# Interface mutations in a minibinder against a Deinococcus DinB-like protein

The site on this DinB-like domain-containing protein from Deinococcus posed a mixed chemical problem. Its helices, strands and loops place nonpolar side chains among charges of both signs, so a binder has to cover greasy surface while accommodating polar neighbours.

Target sequence: MAALRAFYPTSEVALAQLHREIDAFEQALHGAAPHWGTRMPGRDWTPAQEAEHTILVNEGTAKLARLLLSERPLRETAPQEGRTENGRRLAPPGTEPGPEQPLETLLARNAATRALLAGVQADPNPDRTFPHPFMGNIDALDWLRMAAWHTRHHRKTLQAGVDRLTAGERTED

Starting design, a helical minibinder of 63 residues: MSKVEKLLEEIAKKRGMSMAVENYMRIFYTVYVNMGDKEDLMRSLKKVLTPEELKEVEELLNQ

Here is the predicted structure of the unmutated complex.
């Protein structure tokens, strides 16, 4: 968290950057249209799969942040201490991220997430947190910082993969 | 942990979902518990669950 707080030191910076990345991600989706269902070089994912993962994370984070920023009393939920494994995952190949979706559907979902975040202000509040699997109990501002960073990361991954496909590179490794 | 959360955890294990996807299903449920909007929960879970899994979740919610 220290590095993310350094990159996005205030609510104003973090929210402005998150909105900028959601906008930039929308542009990256349009750029991915010609290759939507084609696996990107060096990855197991298509542009459609990269996009849906990123948007799903942002949808959940926006809803969680709005809850944490609300005045509603939080019902106590036991933190999920679930170990994802204990030697064995009995998974046949997982269907992650989710069902493949058309570009226009994901564009609409991305726009709806932007609308949920419109006008949001997120001052630090250590008394209203939700557990993150790797970062512990973090507040709405930190969740939004992570969303900004995560969206930027996947946007760059998506753009690089699409650029290679557009250039006609088909390195299968 | 609620019956719904246990079901979501079982689904995640069975399908080999990443910790990220499993965590976001828990987030959707937590938002529902605190906001009371069942339709929002079902719309959110529809993005990652099969129709059969959605039906199981809905049946638990009606208990």
């Amino acid at each position: 968290m220290a590095a993310l707080r350094a990159f996005y030191p205030t609510s104003e910076v973090a929210l402005a950057q998150l909105h900028r990345e959601i906008d930039a991600f929308e542009q990256a989706l349009h750029g991915a249209a010609p290759h939507w269902g084609t696996r990107m070089p060096g990855r197991d994912w298509t542009p459609a799969q990269e996009a849906e993962h990123t948007i799903l994370v942002n949808e959940g984070t926006a809803k969680l942040a709005r809850l944490l920023l609300s005045e509603r009393p939080l019902r106590e939920t036991a933190p999920q201490e679930g170990r994802t494994e204990n030697g064995r995952r009995l998974a046949p190949p997982g269907t992650e991220p989710g069902p493949e979706q058309p570009l226009e559907t994901l564009l609409a979902r991305n726009a709806a997430t932007r609308a949920l975040l419109a006008g949001v202000q997120a001052d630090p509040n250590p008394d209203r947190t939700f557990p993150h699997p790797f970062m512990g109990n973090i507040d709405a501002l930190d969740w939004l910082r992570m969303a900004a960073w995560h969206t930027r990361h996947h946007r760059k991954t998506l753009q690089a993969g699409v650029d290679r496909l557009t250039a006609g590179e088909r390195t299968e490794d | 942990m609620s019956k719904v959360e246990k079901l979501l955890e079982e689904i995640a294990k069975k399908r080999g979902m990443s910790m990220a996807v499993e965590n976001y299903m828990r987030i959707f449920y937590t938002v529902y518990v605190n906001m009371g909007d069942k339709e929002d929960l079902m719309r959110s879970l529809k993005k990652v669950l099969t129709p059969e899994e959605l039906k199981e979740v809905e049946e638990l919610l009606n208990q």

All structures and outcomes were computed rather than measured, with each effect inferred by comparing predicted interfaces. Each variant was made from the running best, initially the starting design, and judged against it. All mutations were in the binder.

## K13D and M19L

K13, in helix 1, had no stable partner, while M19, in helix 2, rested on target F134. This variant was expected to bind more weakly than the running best. D13 formed salt bridges with target R83 and R88, and L19 moved to target T84 and R89. These gains may not have repaid leaving the aromatic ring, although neither mutation was tested alone.

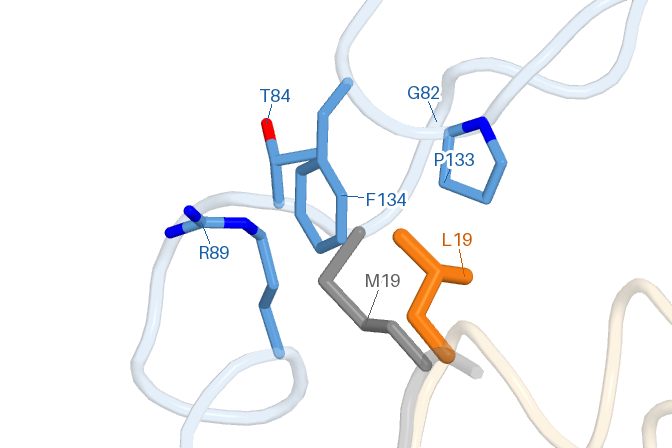
M19L, with the old side chain gray, the new one orange, and target residues including T84, R89 and F134 blue. Dashes in these pictures mark polar contacts in a single prediction; the discussion ignores those that don't recur across predictions.

## T30D and V33I

In helix 2, T30 touched target F130 and V33 touched target R75. With both mutated, predicted binding ended up far worse. The binder could not be placed reliably, but a carboxylate beside a phenyl ring would plausibly be costly to strip of water.

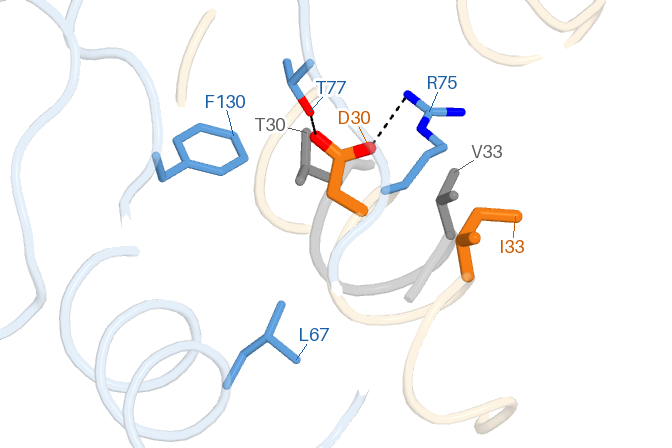
T30D and V33I with target L67, R75, T77 and F130.

## S18T and M19S

Loop residue S18 hydrogen-bonded to target E96, and M19 lay against target F134. Introducing these mutations gave a predicted decline in binding. T18 met target L90, S19 only grazed target R83 and R88, and binder E22 gained a salt bridge to that R83. Serine was probably too small to replace methionine's nonpolar contact, though the lost hydrogen bond could also have mattered.

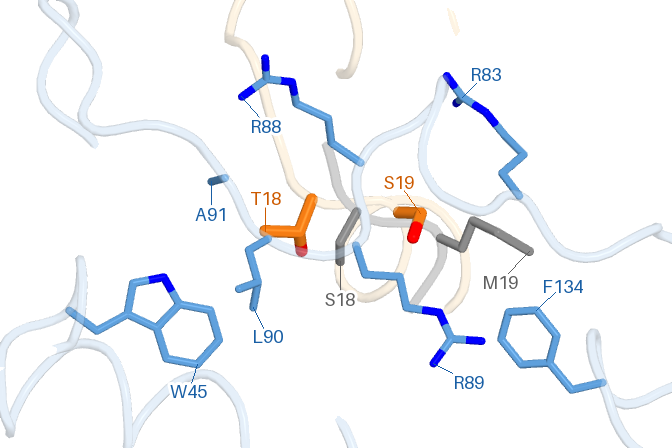
S18T and M19S with target R83, R88, L90 and F134.

## Y24F and V33Y

Y24, in helix 2, covered target V57 and G60 and hydrogen-bonded to target T61; V33 touched target R75. Relative to the running best, modelled binding was worse. F24 kept the nonpolar contacts, Y33 stayed on target R75, and binder M19 reached target P133. The missing hydroxyl at 24 or the added bulk at 33 could have been responsible.

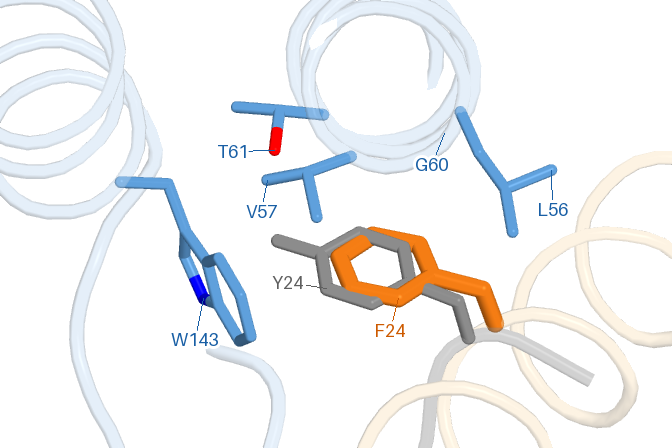
Y24F with target V57, G60 and T61.

## N23R and N34E

In helix 2, N23 touched target P133, while N34 lay against target L67 and L74 and hydrogen-bonded to the backbone of target R75. The prediction flagged a possible large loss of affinity. No dependable binding geometry emerged to explain it. One possibility was that glutamate, unlike asparagine, could not donate a side-chain hydrogen bond to a backbone carbonyl.

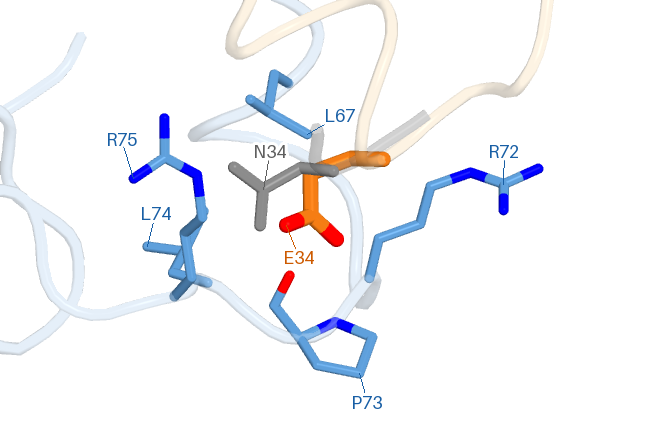
N34E with target L67, L74 and R75.

## M19W and N23M

M19 and N23, a helical turn apart, touched target F134 and P133, respectively. For this variant, binding was expected to be stronger, and it became the running best. W19 spanned both target residues, M23 stayed on the proline, and binder E22 gained a salt bridge to target R83. Broader nonpolar coverage of this loop may have helped, but the credit belonged to the pair.

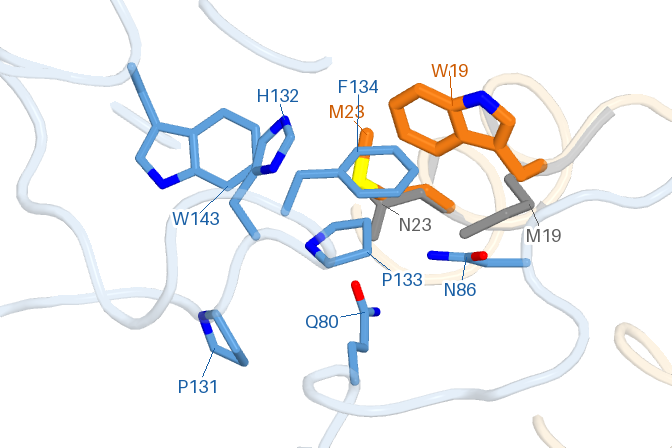
M19W and N23M with target Q80, H132, P133 and F134.

## M17Y and V31M

Loop residue M17 had no persistent contact, whereas V31, in helix 2, sat against target K63. The mutated binder ended up binding far worse in the prediction. Its placement was too uncertain to assign contacts, though a longer side chain at 31 might have crowded the target helix.

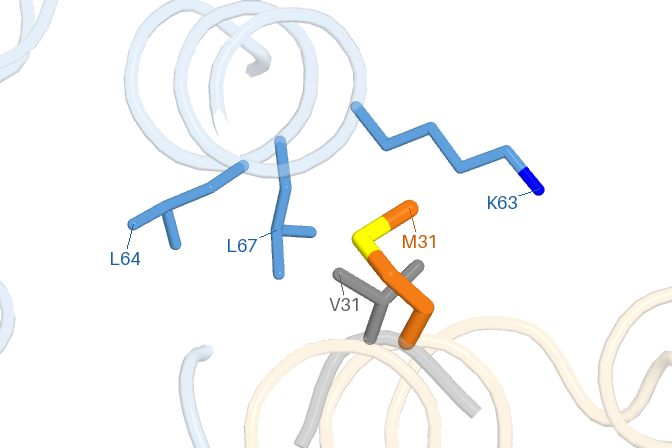
V31M with target K63, L64 and L67.

## M35Y and K47G

M35, in helix 2, touched target L67 and R72. K47, in helix 3, formed a salt bridge with target E59 but also lay against the like-charged target R109. Introducing both mutations improved predicted binding, and they were carried forward into the running best.

Y35 retained methionine's partners, while G47 only skimmed target Q101 and R109. Binder W19, Y24 and F28 gained contacts with target Q80, L56 and E59, respectively. Relief of charge repulsion may have outweighed the lost salt bridge, and tyrosine may have offered its partners a broader face.

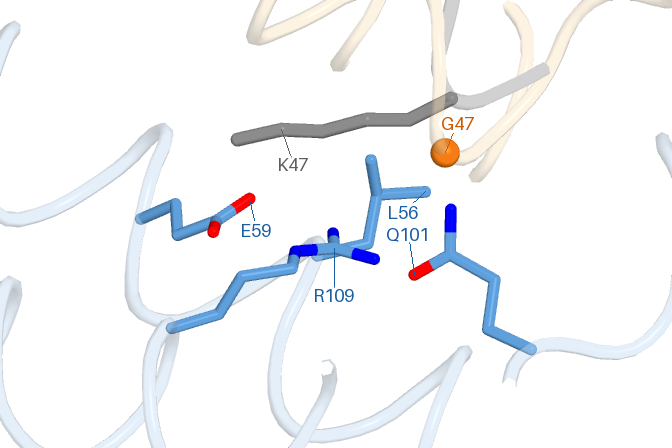
K47G with target L56, E59, Q101 and R109.

## Y24F and R26A

Y24 now lay across target L56, V57, G60 and T61, still hydrogen-bonded to the threonine, and R26 in the same helix touched target Q80. Against the running best, computed binding was far worse. No reliable arrangement of the complex was found. Y24F had again accompanied a decline, but trimming R26 could also have contributed.

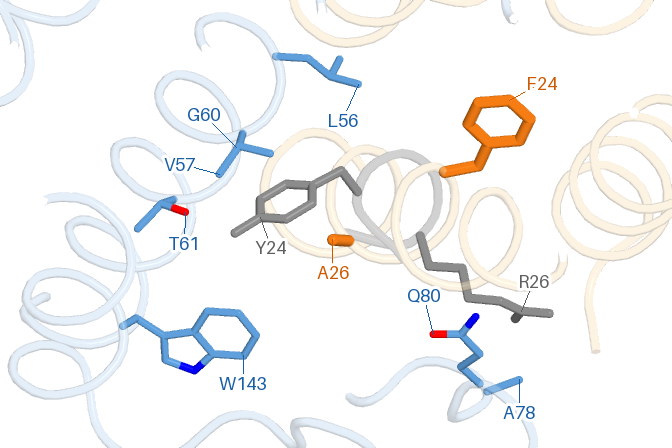
Y24F and R26A, laid onto the earlier design's pose, with target G60, T61 and Q80.

## I27L and G47H

I27, midway along helix 2, nestled among target G60, L64, F130 and W143; G47 hardly reached target Q101 and R109. The model pointed to a possible large drop in affinity. L27 lost target W143, H47 pressed against target R109, and binder T30 lost its packing with target T77. Leucine's different branching may have fitted poorly, or bulk at 47 may have hindered close approach.

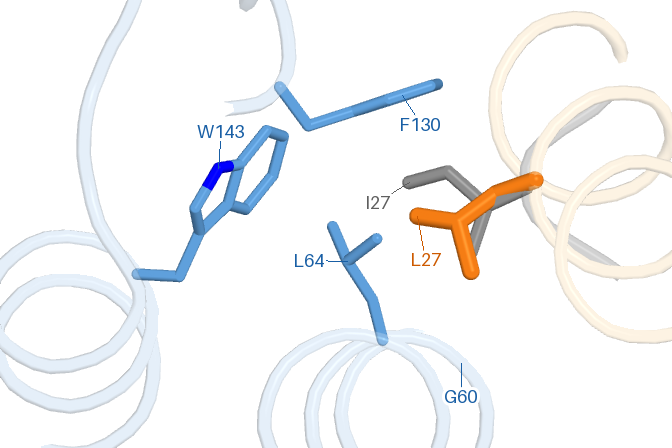
I27L with target G60, L64, F130 and W143.

## V33T and G47K

V33 touched target R75 and T77, and G47 sat at the fringe of target Q101 and R109. This variant was expected to bind far more weakly than the running best. T33 hydrogen-bonded to target R75. K47 regained its salt bridge with target E59 but lay near target K63 and R109, and binder Y24 lost target L56. Repulsion at 47 was a likely contributor, although V33T was not excluded.

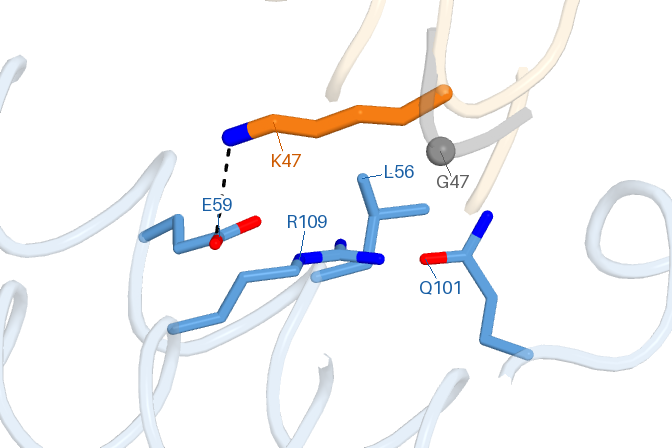
G47K with target L56, E59, Q101 and R109.

## W19M and T50S

W19 hydrogen-bonded to target Q80 and covered target H132, P133 and F134; loop residue T50 had no lasting contact. The binder ended up with about the same predicted affinity, and the running best was retained. M19 only brushed target Q80, R83 and L90, and S50 stayed unengaged. Tryptophan thus appeared dispensable here, which its extensive contacts did not explain.

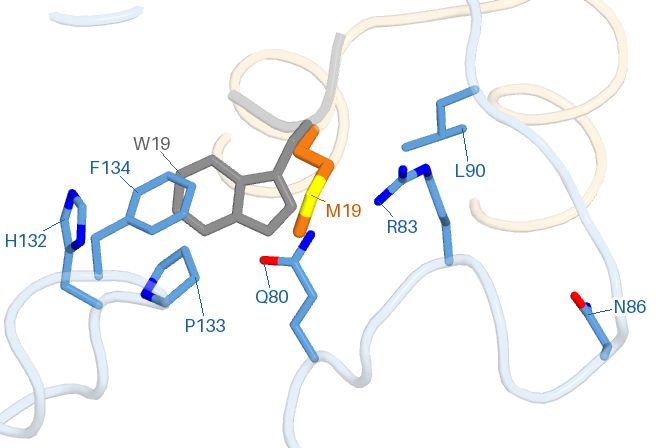
W19M with target Q80, R83, P133 and F134.

## R15I and I27M

R15, in helix 1, touched target P97, and I27 contacted target G60, L64, F130 and W143. Introducing the pair produced no appreciable shift in predicted binding, and neither was kept. I15 met target P99, while M27 exchanged target F130 for T61 and retained W143. Binder Y24 lost its hydrogen bond to target T61, so that bond seemed replaceable, perhaps by new contacts such as binder M23 with target V57.

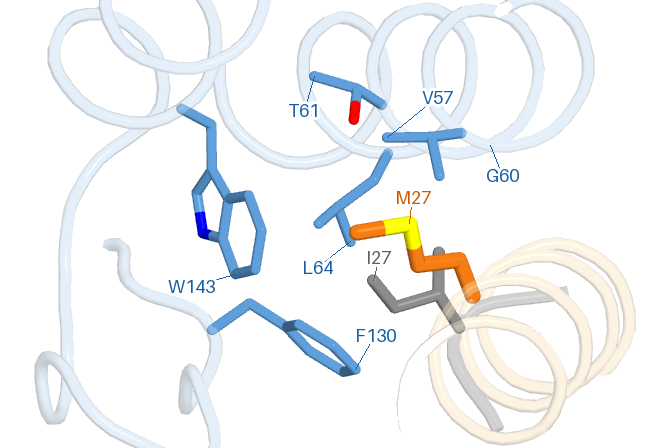
I27M with target T61, L64, F130 and W143.

## K13G and R15E

K13 grazed target R83, and R15 rested on target P97. Compared with the running best, predicted binding was far worse. Neither new residue held a contact, the binder shifted, and its Y24 lost packing against target L56 and T61. Glycine may have loosened helix 1, or the charge reversal may have altered its placement.

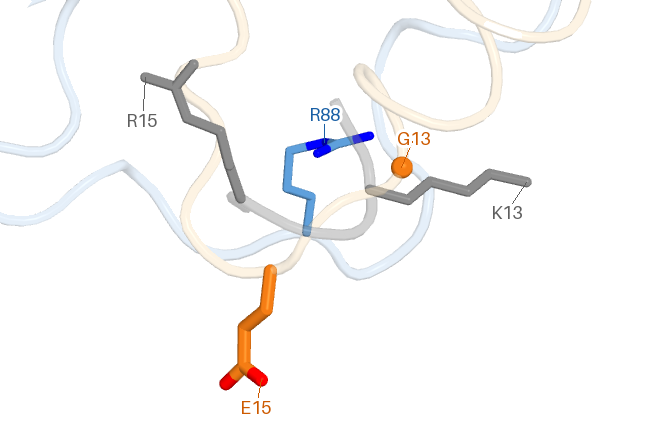
K13G and R15E with target R88, the old binder laid onto the new pose.

## V33L and Y35H

V33 contacted target R75 and T77, and Y35 contacted target L67 and R72. The calculation flagged a possible affinity loss. L33 engaged target R75 through packing and a backbone hydrogen bond, but H35 left target L67 and scarcely reached R72. The smaller, more polar ring probably covered this patch less well, though leucine may have shared responsibility.

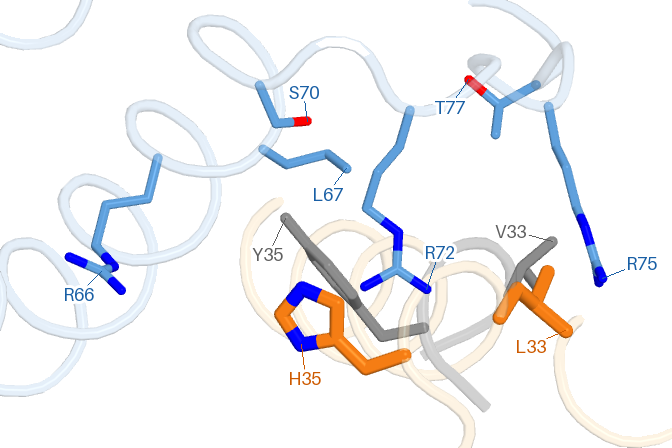
V33L and Y35H with target L67, R72, R75 and T77.

## W19E and M23N

W19 engaged target Q80, H132, P133 and F134, while M23 touched target H132, P133 and W143. Binding was expected to be on par with that of the running best, which stayed unchanged. E19 made only glancing contacts. However, N23 touched target P133 and hydrogen-bonded to the backbone of target P131, and binder E22 gained a salt bridge to target R88. These polar interactions may have offset the lost packing.

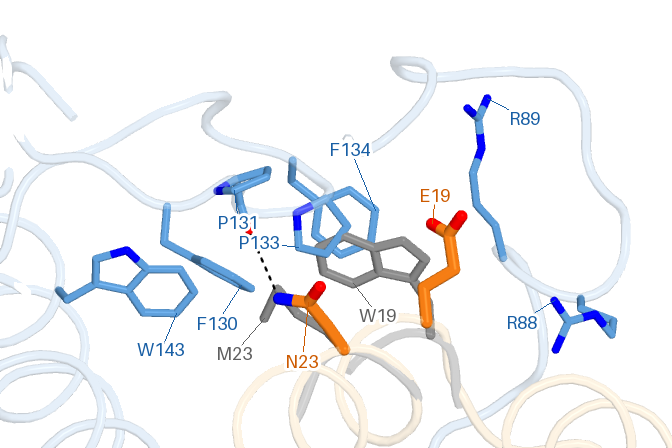
W19E and M23N with target R88, P131, P133 and F134.

## The design carrying M19W, N23M, M35Y and K47G

The overall best design carried these four mutations. It was predicted to bind far better than the starting design, with a confidently modelled interface.

Final sequence: MSKVEKLLEEIAKKRGMSWAVEMYMRIFYTVYVNYGDKEDLMRSLKGVLTPEELKEVEELLNQ

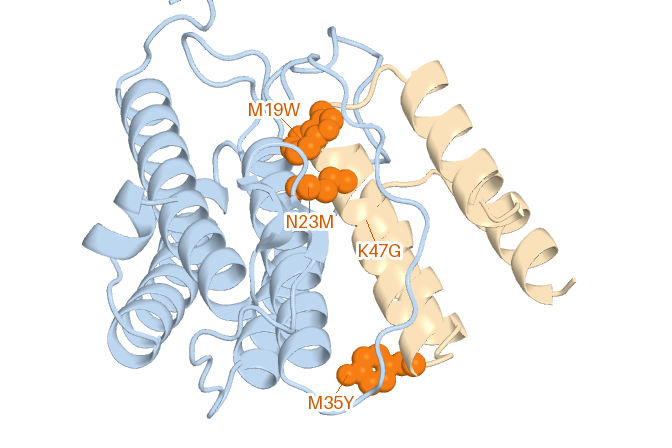
The final complex, with the target pale blue, the binder pale orange, and side chains that differ from the start as orange spheres.

## What the predictions favored

Binder helix 2 carried most of the interface. The favored design placed aromatic Y24 and F28 over the helix around target G60, a nonpolar residue at 27 reaching target W143, and compact T30, V31 and V33 alongside. N34 hydrogen-bonded to the target backbone, and Y35 covered target L67 and R72. At the edges, acidic binder E22 and D40 paired with target R83 and K63. Large nonpolar residues at 19 and 23 helped together, although a polar pair later did about as well. At 47, the predictions favored glycine.

Because mutations came in pairs, the cautions remained tentative. The predictions argued against lysine or histidine at 47 near target R109, acids at 30 or 34, leucine at 27, extra bulk at 31, histidine at 35, phenylalanine at 24, replacing V33, and combining glycine with a charge reversal in helix 1.